Biochemist: The target is a putative bacterial pterin-4-alpha-carbinolamine dehydratase.

Target sequence: MSGEERAARPALADRNCRPLPAGTPALTAAECVAHLAALPGWAIDGERLTREIRLPDFARALALVNAIGVLAEAEDHHPDIALSWGRVGVSLWTHSVGGLSENDFILAAKIEALPR

Starting minibinder: GPDGRDRDYTELEVRGVLMGVVFDENGKPVRVYAIRDEEDREEALAYAKKRLALTPAARARIERFLREAKAQ

Co-folded model of the target and the binder:
């Protein structure tokens, strides 16, 4: 479902990642900060959009990683994921633009909406 | 003046969300946090370097970035 089928510009979590045309530029730093406003608890670190998620144990961290994996496959956009006991680290960027794209922010919003 | 900034860290509000931004000595934003609570702010402050004497060019770059972020 594309955002064009909705009555108004939808929240990031309700949008879908799209293939980017060749030559698409990365978002500017200012544009990234504007998108980050939809993602309290997230951070931009250089050219990466990042989130550190703490959980009670390894089993819950692994379950979240698997849910992120299903989501990433569905959106055809894939984060770097770090898993350790009680911890999931997420790092997003878009190689084809050499930085951050709207897809990174869309996927981050969907990740934040996952049940924990 | 510059005595009001004791770190290369600045806060601004964007679309109702408090942002903590850490700048390098050239005025480039190197880390930006979307702050939910005091724990997030404490993380941003711990990451920030001690206060630096910024050149006029670095300050202009910071001001341009903040203006552009608010205009989005």
């Amino acid at each position: 479902m594309s955002g064009e089928e909705r009555a108004a510009r939808p929240a990031l979590a309700d949008r879908n990642c799209r293939p980017l045309p060749a030559g698409t530029p990365a978002l500017t730093a200012a544009e990234c900060v504007a998108h980050l406003a939809a993602l309290p608890g997230w951070a931009i670190d250089g050219e990466r959009l990042t989130r550190e998620i703490r959980l009670p144990d390894f089993a819950r961290a692994l379950a979240l990683v698997n849910a992120i994996g299903v989501l990433a496959e569905a959106e055809d956009h894939h984060p770097d994921i770090a898993l350790s006991w009680g911890r999931v680290g997420v790092s997003l960027w878009t190689h084809s633009v050499g930085g951050l794209s709207e897809n990174d922010f869309i996927l981050a919003a969907k990740i934040e909406a996952l049940p924990r | 003046g510059p005595d009001g900034r004791d770190r290369d860290y600045t806060e601004l509000e964007v679309r109702g969300v408090l942002m903590g931004v850490v700048f390098d000595e050239n005025g480039k934003p190197v880390r930006v946090y979307a702050i939910r609570d005091e724990e997030d702010r404490e993380e941003a402050l711990a990451y920030a370097k001690k206060r630096l004497a910024l050149t006029p060019a670095a300050r202009a770059r910071i001001e341009r970035f903040l203006r552009e972020a608010k205009a989005q």

Structural biologist: Every structure and binding outcome here is a model's prediction, not a measurement.

Biochemist: Characterise the binding outcome of the first round, M19W with R31L.

Structural biologist: Severely impaired binding is predicted. Binder M19, on strand 2, rests against target V33, L36 and A37, while binder R31, on strand 3, forms a salt bridge with target D45. The variant cannot be placed reliably. Tryptophan may crowd the target helix and leucine cannot pair with a charge, but either could be responsible. The starting design remains the running best.

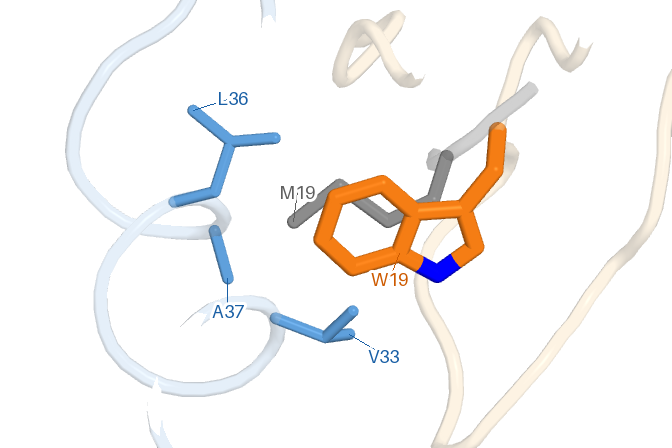
M19W beside target V33, L36 and A37, with the old side chain gray, the new one orange and target residues blue. In every panel, a dashed line is a polar contact in that particular model; a bond that most other predictions lack is treated as absent in the text.

Biochemist: Relative to the running best, is the A34L variant a tighter or a looser binder?

Structural biologist: Far looser, as modelled. Binder A34, on strand 3, nestles against target L36 and P40 and makes backbone hydrogen bonds with target G41 and W42. With leucine, no convincing bound arrangement emerges. Backbones this close probably leave little room for a larger side chain.

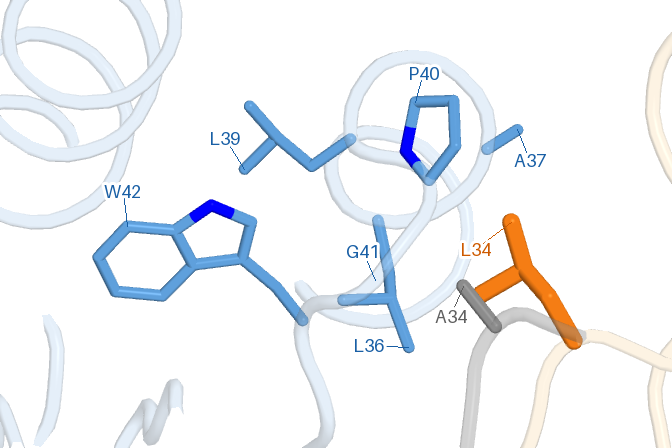
A34L among target L36, P40, G41 and W42.

Biochemist: Should I expect P29F to leave binding intact, or change it?

Structural biologist: Expect a large change for the worse. Binder P29 sits in a loop with no consistent target contact, whereas phenylalanine reaches target I44. That gain doesn't explain the result; perhaps proline's rigidity helps position the strand that follows.

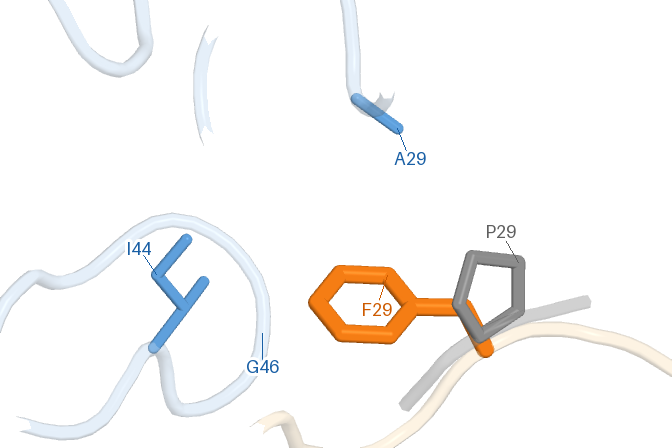
P29F near target A29, I44 and G46.

Biochemist: Is the variant with R36M and A69D worse at binding than the running best?

Structural biologist: Yes, it is predicted to be worse. Binder loop residue R36 touches target P40 and G41, near the like-charged target R51. Methionine removes that potential repulsion but touches only P40. On binder helix 2, aspartate loses alanine's contact with target V33, as do binder M19 and V32. A charge may suit this nonpolar patch poorly, though neither swap is isolated.

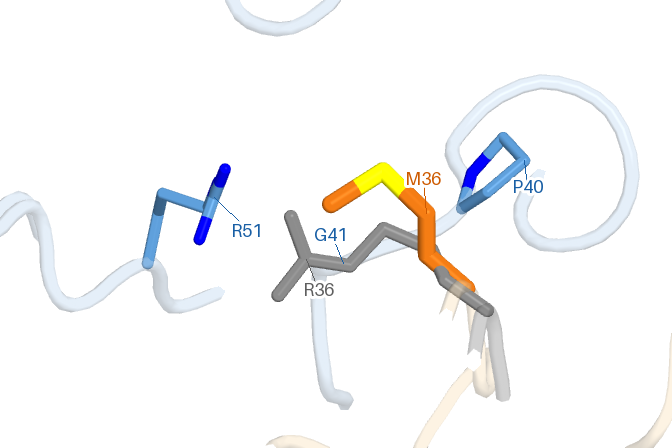
R36M beside target P40, G41 and R51.

Biochemist: What's the binding verdict on R31F with A34P?

Structural biologist: Unfavorable: weaker predicted binding. Phenylalanine lies against target A43 and D45 but gives up the salt bridge. Proline still touches target L36 and P40, yet it has no amide hydrogen to donate, and the backbone bonds to target G41 and W42 disappear. A new salt bridge between binder K28 and target E47 apparently doesn't compensate.

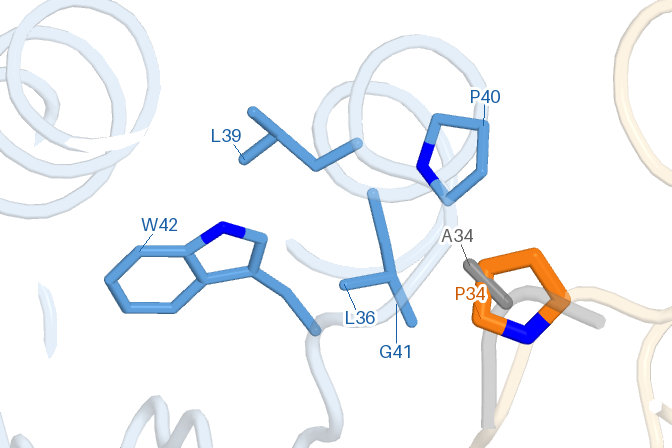
A34P among target L36, P40, G41 and W42.

Biochemist: Would you expect R31N to loosen this binder's hold?

Structural biologist: Yes, the modelled hold loosens greatly. Asparagine trades the salt bridge with target D45 for a hydrogen bond to the backbone of target I44, while binder Y47 picks up a hydrogen bond to D45. Neutral polar contacts seem a poor substitute for arginine's reach and charge.

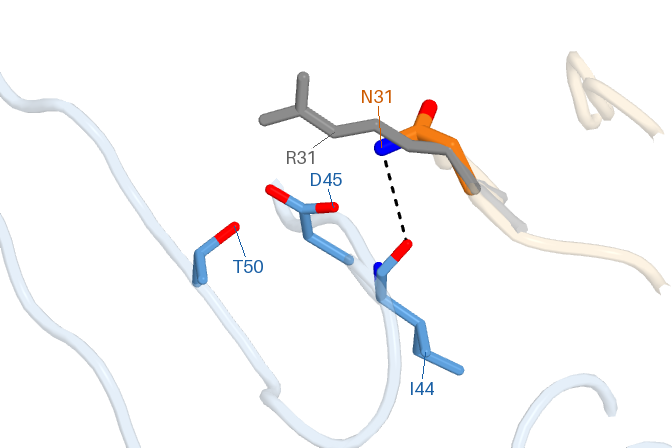
R31N near target I44, D45 and T50.

Biochemist: How would you characterise binding after V17M?

Structural biologist: Impaired, in the prediction. Binder V17, on strand 2, touches target A37; methionine keeps that contact and adds target P40. The contacts don't account for the decline, but valine's branched side chain favors a strand, and flexible methionine may support it less well.

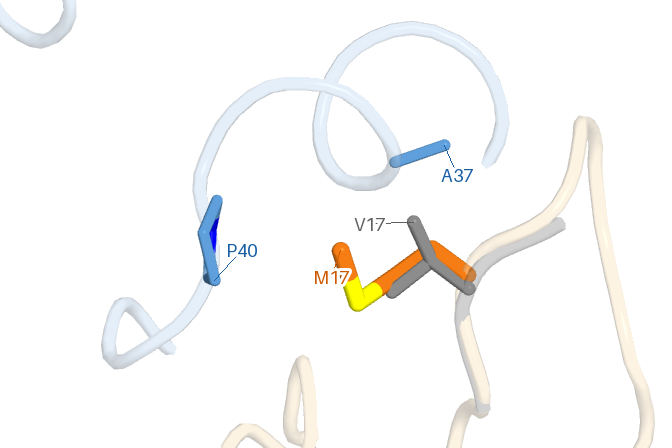
V17M beside target A37 and P40.

Biochemist: Is R31F alone tighter or looser than the running best?

Structural biologist: Looser, by the computation. The ring again meets target A43 and D45 without a salt bridge. Binder E43 gains one with target R54, but binder M19 and F65 lose contacts with the target helix. As with asparagine, I infer that the charge pair at position 31 is hard to replace.

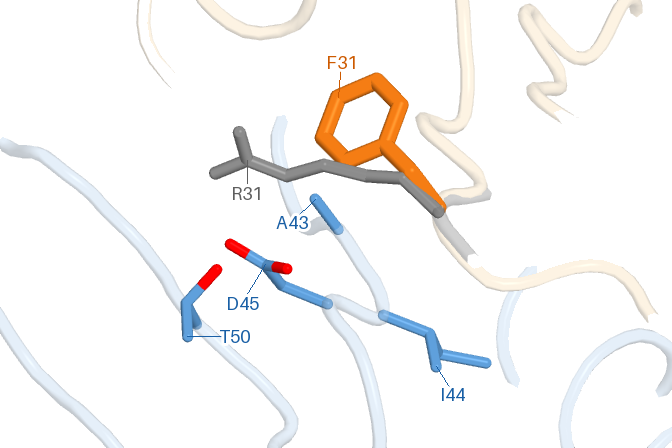
R31F near target A43, I44, D45 and T50.

Biochemist: Does A34D leave binding intact, or change it?

Structural biologist: It changes predicted binding much for the worse. The variant has no dependable placement, so its contacts are unknown. Aspartate would put a charge where alanine's methyl group meets nonpolar target L36 and P40, and shedding water there is probably costly.

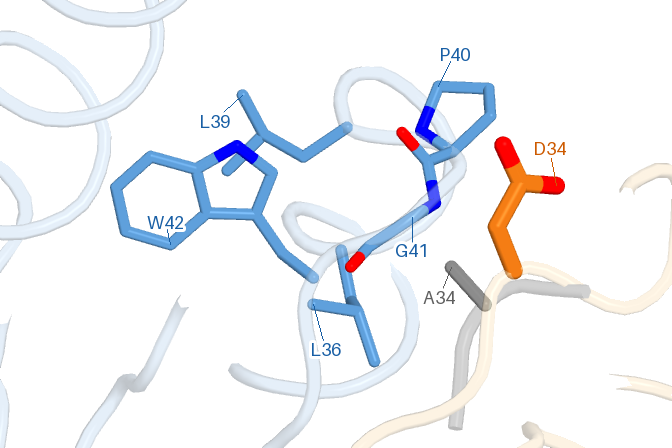
A34D, with the variant laid onto the earlier design's pose, among target L36, P40, G41 and W42.

Biochemist: Does R15P with A69P bind worse than the running best?

Structural biologist: Yes, far worse in the model. Binder R15, in a loop, originally touches target A34 and A37, and binder A69 touches target V33. Afterwards, how the chains meet is uncertain. Proline could constrain the loop or disrupt helix 2, and this round cannot separate the two.

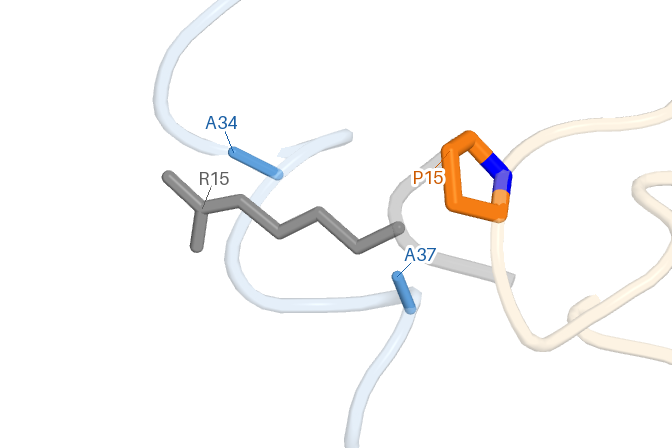
R15P beside target A34 and A37.

Biochemist: What's the verdict on R7S with M19I?

Structural biologist: Favorable: stronger predicted binding, and this becomes the running best. Binder position 7, in a loop, makes no lasting target contact with either side chain. Isoleucine at 19 touches only target V33, where methionine also reaches L36 and A37. Binder V14 gains target A37, while binder V32 loses target V33. Isoleucine's preference for strands may help, but neither swap can take sole credit.

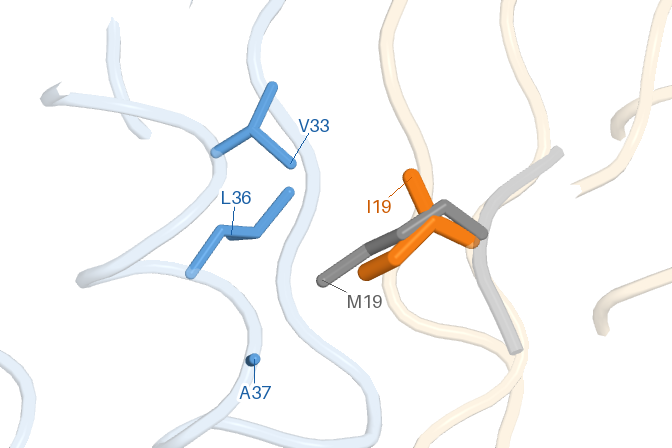
M19I beside target V33, L36 and A37.

Biochemist: Would you expect A69V to loosen the hold?

Structural biologist: No, the modelled hold tightens, so the swap joins R7S and M19I in the running best. Alanine touches target V33; valine reaches both V33 and A30. Binder V32 regains target V33 as binder V14 loses it, and binder E39 pairs with target R54, as it does in the starting design. A somewhat larger nonpolar side chain plausibly fills the space between the helices better.

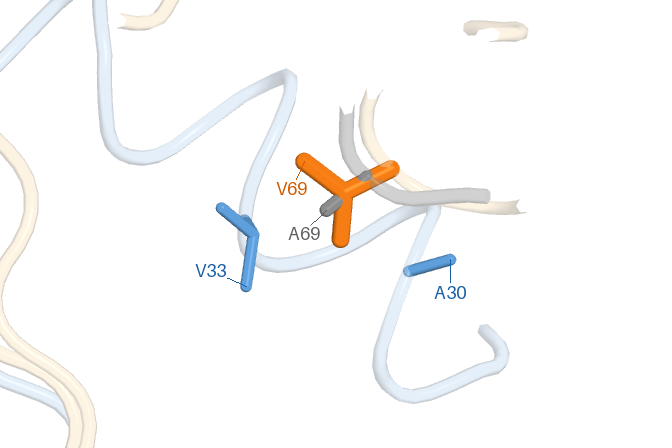
A69V beside target A30 and V33.

Biochemist: Characterise the outcome of R31F on this new background.

Structural biologist: Predicted binding is impaired. Phenylalanine once more lies on target A43 and D45 at the cost of arginine's salt bridge, and the bridge from binder E39 to target R54 goes too. The preference for arginine seems to survive the changes elsewhere.

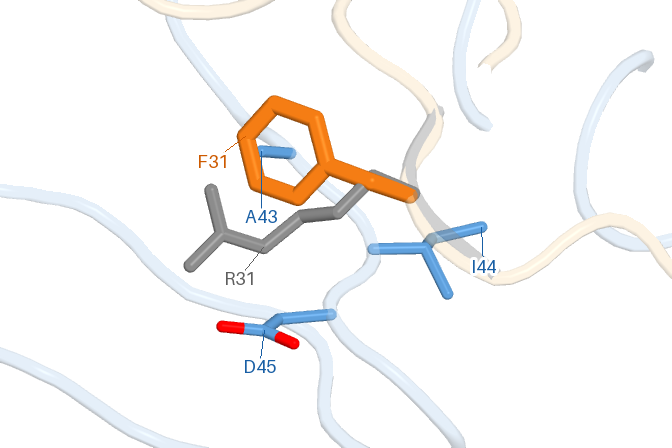
R31F near target A43, I44 and D45.

Biochemist: Is A34P by itself tighter or looser than the running best?

Structural biologist: Much looser, the model says. Proline preserves alanine's contacts with target L36 and P40 but loses the backbone hydrogen bonds to target G41 and W42. Binder V17 also loses a contact it now has with target P40. With the swap isolated, the likeliest reading is that nonpolar contact cannot replace backbone pairing here.

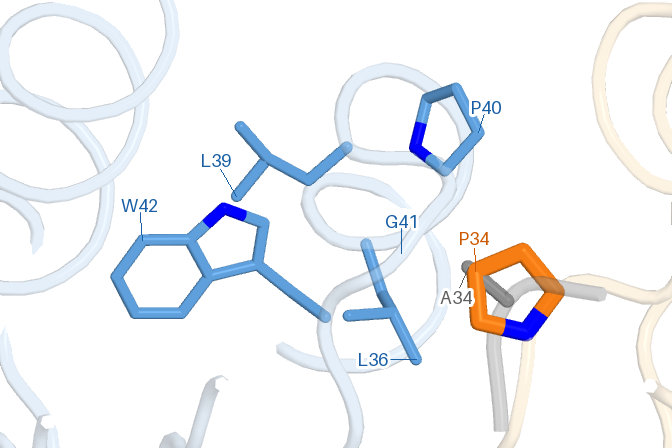
A34P beside target L36, L39, P40, G41 and W42.

Biochemist: Should I expect V17Q with A34P to preserve binding, or change it?

Structural biologist: Expect it to worsen sharply. Glutamine keeps valine's contact with target A37 but not P40, and proline again lacks the bonds to target G41 and W42. A polar amide may suit that nonpolar surface poorly, but A34P alone already costs a great deal, so glutamine's share is unclear.

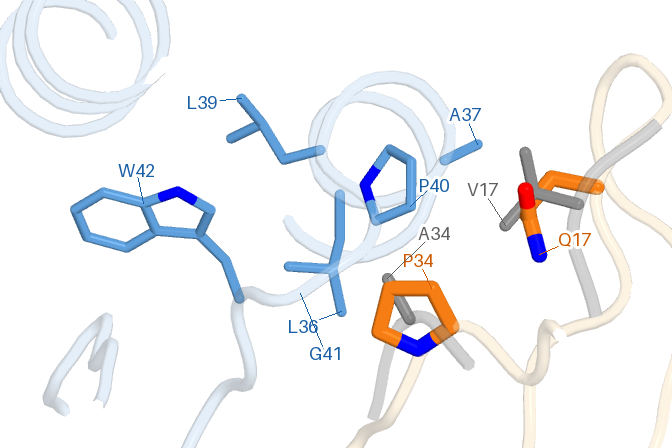
A34P and V17Q among target L36, A37, P40, G41 and W42.

Biochemist: Is R15A with Y33E worse at binding than the running best?

Structural biologist: Yes, computed binding is worse. Binder R15 by now hydrogen-bonds to the backbone of target A34, whereas alanine only grazes target A37. On binder strand 3, glutamate keeps tyrosine's contact with target A43, but binder R31 no longer rests against target D45. The lost hydrogen bond or the added negative charge near D45 could each contribute.

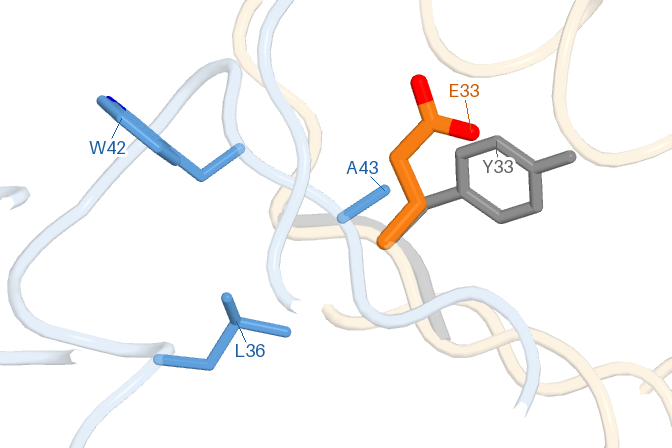
Y33E near target L36, W42 and A43.

Biochemist: What's the binding verdict on G4L?

Structural biologist: Indifferent: no real change is predicted. Neither glycine nor leucine at this binder loop position engages the target consistently, which fits the outcome. The swap is not kept.

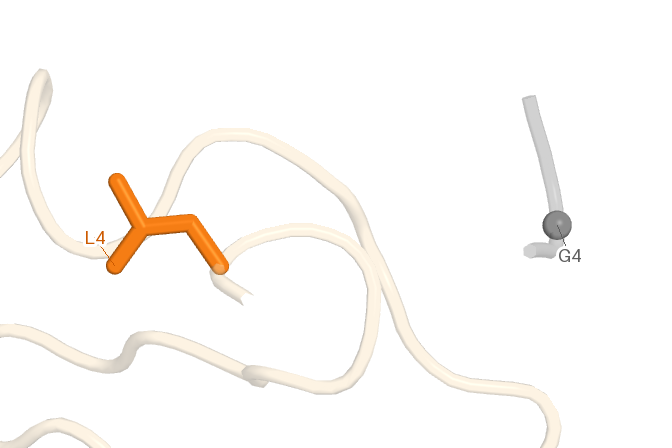
G4L, with the old binder laid onto the new pose and no target residue close enough to draw.

Biochemist: Would you expect Y33M with V69A to loosen the hold?

Structural biologist: Yes, I'd expect it to loosen greatly. Methionine still touches target A43, and alanine still touches target A30 and V33. However, binder R15 loses its hydrogen bond, and binder V17 and R31 lose packing against target P40 and D45, respectively. Undoing the helpful A69V probably contributes, and tyrosine's ring may brace its neighbours, but their shares are unresolved.

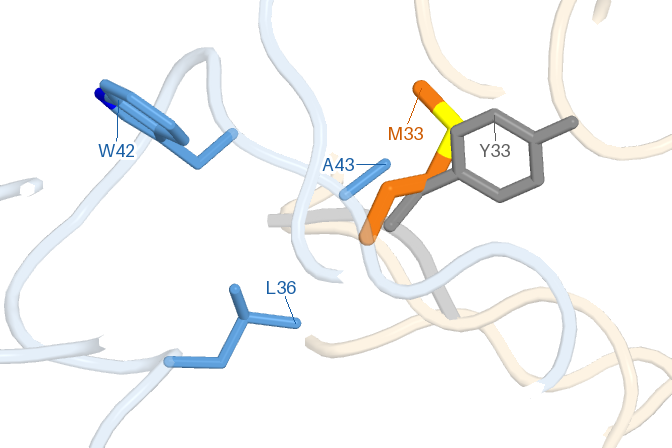
Y33M near target L36, W42 and A43.

Biochemist: How would you characterise K49R?

Structural biologist: Predicted binding is unchanged. The swap conserves a positive charge in a binder loop, with no persistent target contact before or after. The running best stays as it is.

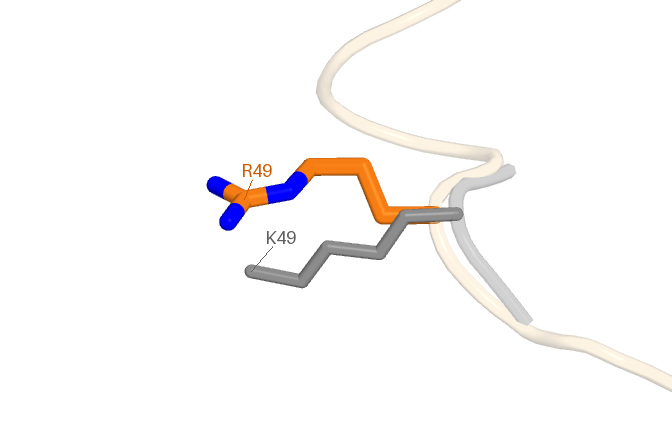
K49R, with no target residue close enough to draw.

Biochemist: Which design comes out best overall?

Structural biologist: The one carrying R7S, M19I and A69V. It is predicted to bind far better than the start, with a confidently modelled interface.

Final sequence: GPDGRDSDYTELEVRGVLIGVVFDENGKPVRVYAIRDEEDREEALAYAKKRLALTPAARARIERFLREVKAQ

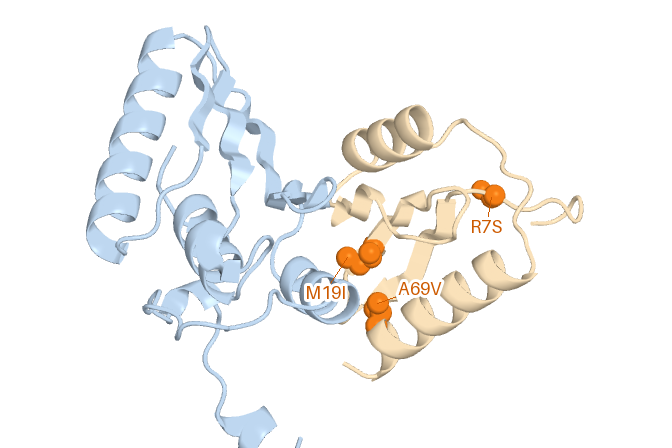
The whole final complex, with the target pale blue, the binder pale orange and side chains that differ from the start as orange spheres.

Biochemist: What does this target want from a binder?

Structural biologist: The predictions favor a strand paired with the target's own, through backbone bonds from binder V30 to target G46, binder V32 to target I44, and binder A34 to target G41 and W42. Binder position 34 does best small, uncharged and able to donate a backbone hydrogen bond: alanine beats leucine, aspartate and proline. At binder position 31, arginine opposite target D45 beats asparagine and phenylalanine, and binder E39 adds a salt bridge to target R54.

Against the target helix, they favor branched nonpolar side chains: valine at binder positions 17 and 69 and, less certainly, isoleucine at 19. Binder P29 is worth keeping despite its lack of steady contact, as are R15 and Y33, though the evidence for those two comes only from paired swaps. The predictions argue against proline in the pairing strand, charges on the nonpolar patches, and trading a salt bridge or backbone bond for extra packing.